How does a small protein get a grip on a surface that is both greasy and charged? Our target, the ribosomal silencing factor RsfS from Candidatus Aerophobetes, offers a site where isoleucines, leucines and tryptophans lie among acidic side chains. A binder has to cover hydrocarbon without leaving a carboxylate stripped of water and short of a partner.

Here is the target: MRISRRKRDLIPKRLIKDAIKIVEDKKAKDIVLLNLKEISTITDYFIICGGESSLHMRSIAQELEENLSKQGVTLLNPKDFMNNRWILLDFGSIVVHIFSQAGRDFYQLERLWADAGKTIVSDQ

And here is the nanobody we start from: QVQLQESGGGLVQAGGSLRLSCAASGRISSFNALGWYRQAPGKERELVATIYIRGSIKYADSVRGRFTIARDNAKNTVYLQMNSLNPEDTAVYYCNARFHHIYSPSPTDYWGQGTQVTVSS

The predicted pose of the binder on its target:
């Protein structure tokens, strides 16, 4: 039965576009989109970006949660917006990773997921 | 806590064929990727073939058209059919199973002990 156990099976492209716009508008650093649809079942896409401070990271996370909630897209994982290295937001078909620079350098998530299709959205 | 056991390696003349098998202690249908890597003496380990959970397959350019990866979920086994072997295919071949974690940035890799393939000219 193909009826989705998670929203990611039915995600409209608008959700990705909206999430990217939110992180761009919040001035997130070095925004990258990874396409996991053919290589994993945990989600369809990662959005990876950076914040310049813990407050900046929290601001990005809050805007994502608030805006996407108004569109009926709920956060599926417990909030950990006080994390100063890595904030993960699971929206089902997309997962947003917000890193400090130190966290991004340590985990190197893009390298670990090199088999995913990669789109550089912003390299500032 | 997944264990992978390779078999089917050995000595074969150039132009010959071998079939490698990898038996897993866990359900292979649960892994996000299953694959074969190889390492020749003095070289880095390199990808040979990967089959992803949704069925898409990736081959190294050096083996495309000659090697075929397949899985049998009922037997919990991944296969590598190797045809038209040449001496440059000589290596230790490792089975890999990769599990993706939704709330961790790093996947978990499980590796077998390896099986030697030697292709004589």
């Amino acid at each position: 039965m193909r009826i989705s156990r998670r929203k990611r099976d039915l995600i409209p492209k608008r959700l990705i576009k909206d999430a990217i716009k939110i992180v761009e508008d919040k001035k997130a650093k070095d925004i990258v989109l990874l396409n996991l649809k053919e290589i994993s079942t945990i989600t369809d896409y990662f959005i990876i970006c950076g914040g310049e401070s813990s407050l900046h990271m929290r601001s990005i996370a809050q805007e994502l949660e608030e805006n996407l909630s108004k569109q009926g897209v709920t956060l599926l994982n417990p909030k950990d917006f006080m994390n100063n290295r890595w904030i993960l937001l699971d929206f089902g078909s997309i997962v947003v990773h917000i890193f400090s620079q130190a966290g991004r350098d340590f985990y190197q998530l893009e390298r670990l997921w090199a088999d995913a299709g990669k789109t550089i959205v912003s390299d500032q | 806590q997944v264990q992978l056991q390779e078999s089917g390696g050995g000595l074969v003349q150039a132009g010959g064929s071998l079939r490698l098998s990898c038996a897993a202690s866990g359900r292979i249908s649960s892994f996000n990727a299953l694959g074969w890597y190889r390492q020749a003496p003095g070289k880095e380990r390199e990808l040979v073939a990967t089959i992803y959970i949704r069925g898409s397959i990736k081959y190294a350019d050096s083996v495309r058209g000659r090697f075929t990866i397949a899985r049998d979920n009922a037997k919990n086994t991944v296969y590598l059919q190797m045809n038209s072997l040449n001496p440059e295919d000589t290596a230790v071949y490792y089975c890999n199973a990769r599990f993706h974690h939704i709330y961790s940035p790093s996947p978990t890799d499980y590796w077998g002990q390896g099986t030697q393939v030697t292709v004589s000219s």

Every structure and every effect on binding here is a computational prediction, not a measurement. Residues are numbered sequentially along each chain, without an antibody numbering scheme.

At the outset, the nanobody's N32 in CDR1 and H100 in CDR3 hydrogen-bond to target S40. From CDR2, Y52 and K58 engage target D115, while Y103 in CDR3 reaches target D90. Each candidate is built on, and compared with, the best design so far, which we call the incumbent.

We begin with Y52->M, I102->F and Y103->R, and the candidate ranks far lower. In the incumbent, Y52 rests against target I39 and hydrogen-bonds to D115, I102 leans on target I42, and Y103 lies across target N77 and L88 while bonding to D90. A tyrosine offers both a flat ring and a hydroxyl, a pairing that neither methionine nor arginine reproduces. That may be the cost, but the candidate cannot be placed reliably on the target, and we cannot separate the mutations.

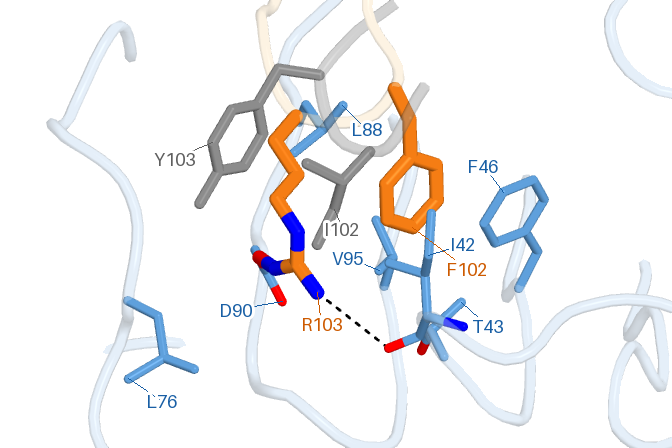
I102->F and Y103->R near target I42, L88 and D90, with old side chains in gray, new ones in orange and target residues in blue. These views use one predicted model apiece and draw its polar contacts as dashes; the discussion ignores those that don't recur across predictions.

Next come N32->Q, R54->S and I102->F, together predicted to impair binding. Glutamine lengthens the amide that bonded to target S40, and phenylalanine adds bulk beside target I42. Serine removes a CDR2 arginine that sat near the like charge of target R8, but that also bonded to the backbone of K37. With the new binding geometry uncertain, we cannot tell which change matters.

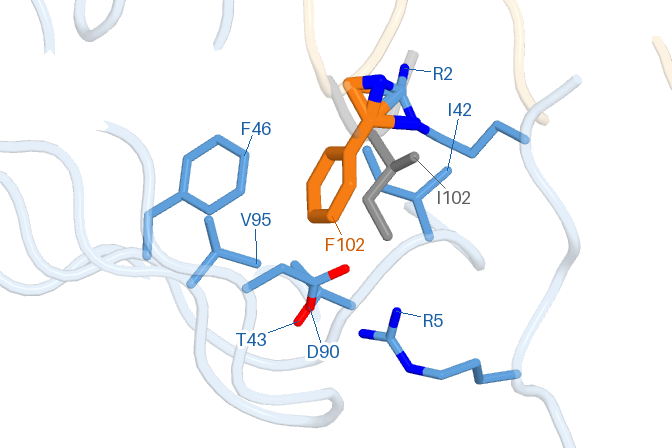
I102->F beside target I42, T43, F46 and V95.

Now take Y103->S alone, which is also expected to hurt. Serine keeps a hydroxyl, but it is probably too short to cover target N77 and L88 and still reach D90. No dependable arrangement emerges for this complex, so that explanation is an inference, although the preference for tyrosine over serine belongs to this position alone.

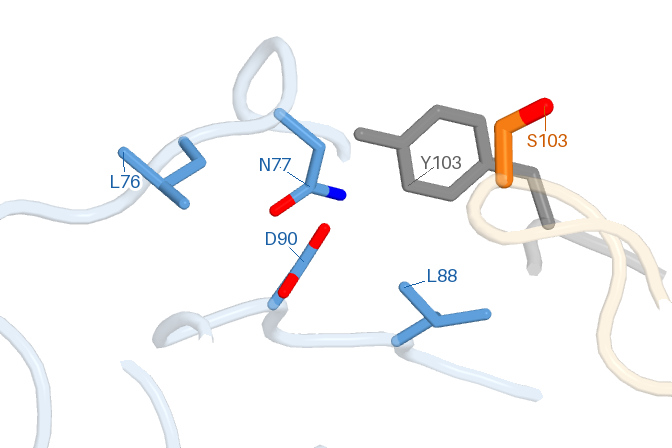
Y103->S with target L76, N77, L88 and D90.

What about Y52->L, I53->L and I102->L? The calculation disfavors them. Leucine cannot supply the hydrogen bond that Y52 gave to target D115. The other mutations move a branch point in side chains that fitted against target S40 and T41, for I53, and target I42, for I102. The new contacts are unresolved, but hydrophobicity alone appears insufficient.

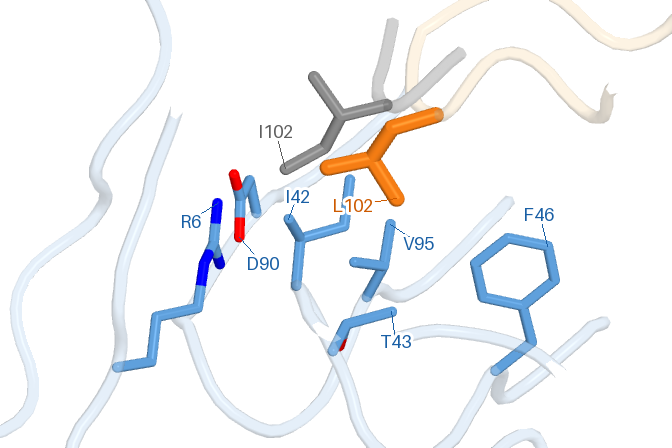
I102->L among target I42, T43, F46 and V95.

Within CDR3, H100->S, I102->K and S104->V are predicted to destabilize the complex. H100 had bonded to target S40 and nestled against I42 and W113, whereas S104 only grazed target W86. Shrinking the histidine and putting a charge beside target I42 could both spoil hydrophobic packing, though the candidate's placement is too doubtful to confirm it.

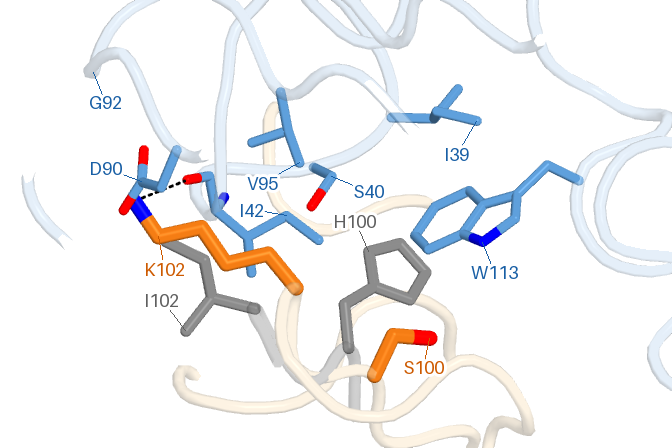
H100->S and I102->K near target S40, I42 and W113.

Back in CDR2, the single mutation S56->H is predicted to improve binding. The serine only brushed target E38, while the larger imidazole settles against both E38 and I39. Fuller coverage of this target loop is the likely reason, and the candidate becomes our incumbent.

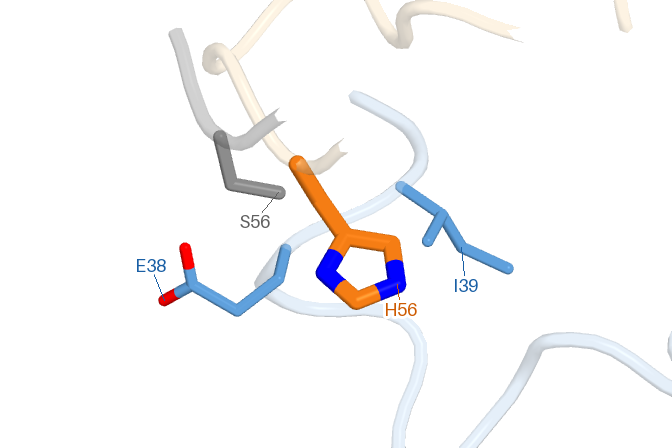
S56->H beside target E38 and I39.

On that background we add A33->V, H100->Y and S104->A, and the result ranks higher. In CDR1, valine reaches target D115, where alanine had no lasting contact. Y100 exchanges the histidine's contacts with target S40 and I42 for I39 and D115, keeps W113, and hydrogen-bonds to both the side chain and backbone of D115. A104, like the serine, only skims target W86.

The neighbors adjust too: binder N32 gains a bond to the backbone of target I39, while binder K58 loses its salt bridge to D115. A closer fit around that aspartate plausibly outweighs the loss, but no single mutation can claim the credit. All three carry forward.

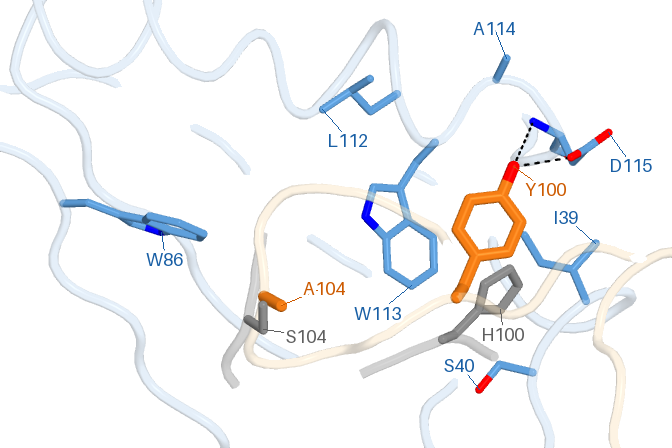
H100->Y and S104->A with target I39, W86, W113 and D115.

The combination of R54->K, H56->S and T108->D is favored by the calculation. Lysine keeps the arginine's backbone hydrogen bond and packing with target E38, gives up S40 and T41, and no longer sits close to the positive R8. The restored S56 now hydrogen-bonds to target E38, where histidine only packed. Position 108 in CDR3 makes no consistent contact either way, while binder P105 gains a backbone hydrogen bond to target W113 and Y52 loses its bond to D115. Less repulsion and the new bonds may explain the gain, and this is the new incumbent.

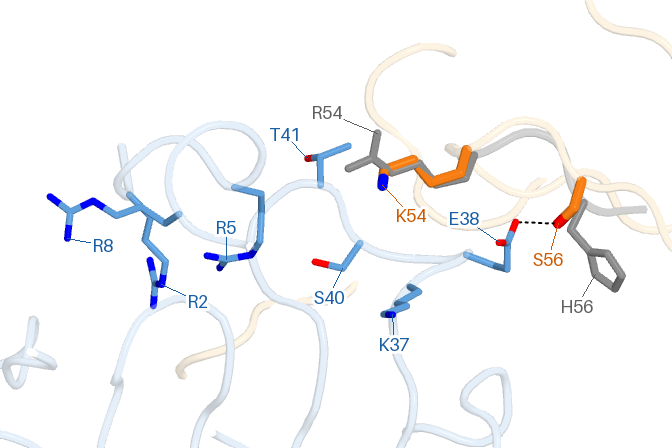
R54->K and H56->S near target R8, E38, S40 and T41.

Consider N32->Q, Y100->F and S106->N, which are expected to hurt badly. The incumbent's N32 bonds to the backbone of target I39, Y100 bonds to D115, and S106 hardly meets L112. Phenylalanine lacks the hydroxyl, and glutamine may overshoot its partner. We have no trustworthy structure to check, but chemically similar residues need not be interchangeable.

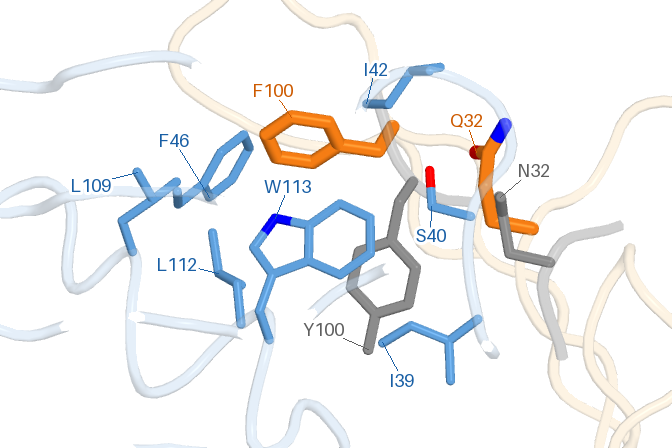
Y100->F and N32->Q among target I39, S40, I42 and W113.

With V33->Y, Y103->R and P107->G, the design ranks far lower. Tyrosine may crowd the space that valine fills beside target D115. Arginine could in principle pair with target D90, but it lacks the ring that covered L88, and glycine may loosen CDR3 where proline lightly touched target L112. These remain guesses, since no clear binding mode appears.

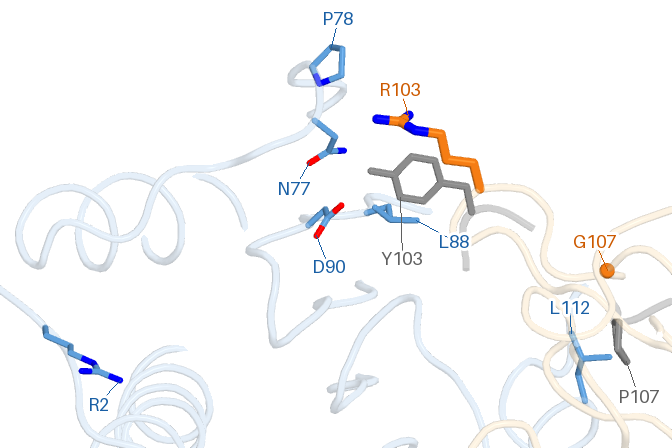
Y103->R and P107->G with target N77, L88, D90 and L112.

The set K54->R, R98->K and S106->T is disfavored. R54 keeps the backbone bond to target E38 and adds contact with T41. In CDR3, K98 preserves the arginine's salt bridge to target D115, and T106 stays at the fringe of target L112. Binder P105 does lose its bond to target W113, but otherwise the contacts do little to explain the result.

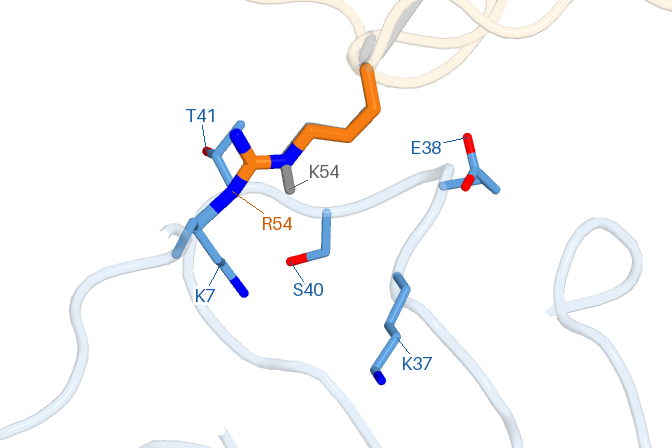
K54->R beside target K37, E38, S40 and T41.

Then we have Y52->T, R98->Q and Y100->S, predicted to impair binding severely. All three original residues meet target D115, through packing, a salt bridge or a hydrogen bond, and both tyrosines also cover target I39. Smaller, neutral replacements would presumably dismantle that enclosure, although where this nanobody would sit is unclear.

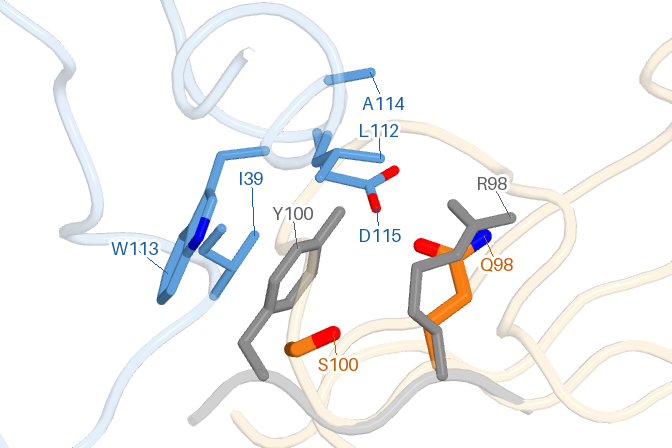
Y100->S and R98->Q, laid onto the incumbent's pose, near target I39, W113 and D115.

Another candidate carries V33->K, I102->E and P105->S, and it ranks lower. Lysine does form a salt bridge with target D115. However, glutamate gives up most of the isoleucine's contact with target I42 and F46, and serine abandons the proline's place against target W86 and Y107. Binder Y103 shifts toward W86 and W113 and loses D90. The added ion pair apparently cannot pay for the disturbed CDR3 packing.

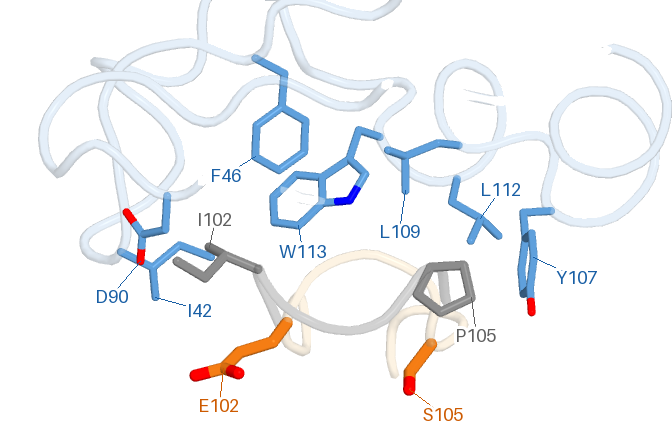
I102->E and P105->S with target I42, F46, Y107 and W113.

On its own, Y52->K is predicted to destabilize the complex. Lysine still lies along target E38 and I39, and it bonds to the backbone of D115, yet it forms no salt bridge with either acid. The ring's packing against D115 disappears, as does the bond from binder P105 to target W113. Shape may count for more here than positive charge.

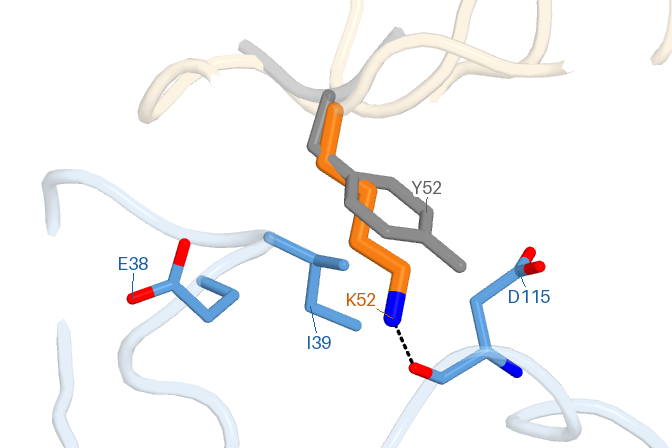
Y52->K among target E38, I39 and D115.

Now S56->G, which leaves predicted binding essentially unchanged. Serine touched and hydrogen-bonded to target E38, and glycine bonds to it through the backbone, perhaps compensating for the missing side chain. Binder Y52 also slips away from target D115, with no evident net cost. The incumbent stays.

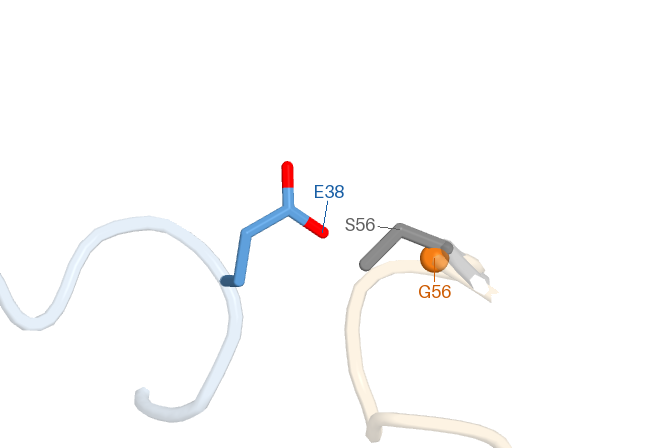
S56->G beside target E38.

The best design overall is therefore the eighth candidate, which differs from the start by A33->V, R54->K, H100->Y, S104->A and T108->D. It ranks far higher than the starting nanobody, and its predicted interface is of moderate confidence.

Its sequence is: QVQLQESGGGLVQAGGSLRLSCAASGRISSFNVLGWYRQAPGKERELVATIYIKGSIKYADSVRGRFTIARDNAKNTVYLQMNSLNPEDTAVYYCNARFYHIYAPSPDDYWGQGTQVTVSS

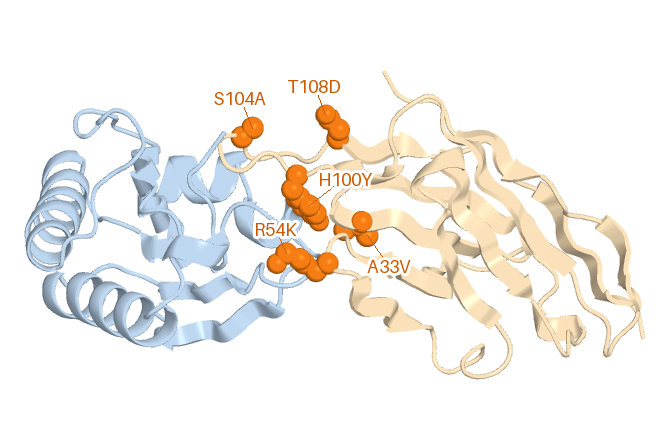
The whole final complex, with the target in pale blue, the binder in pale orange and side chains that differ from the start as orange spheres.

So what does this target want? The predictions favor surrounding target D115 and I39 with a compact V33, a salt-bridging R98 and tyrosines at binder positions 52 and 100. They favor another tyrosine at 103 to cover target L88 and bond to D90, with nonpolar I102 against target I42 and F46, and P105 against target W86 and Y107. Along the target loop from E38 to T41, they favor hydrogen bonds to its backbone from N32 and K54 and packing from I53, while binder position 56 accepts several ways of meeting E38.

Single mutations support the tyrosines at 52 and 103 most directly, and most other preferences rest on grouped changes. On that evidence, the calculations advise against trading away the interface tyrosines, lengthening N32, charging the hydrophobic contact at 102, or assuming that a positive side chain will help simply because an acid is nearby.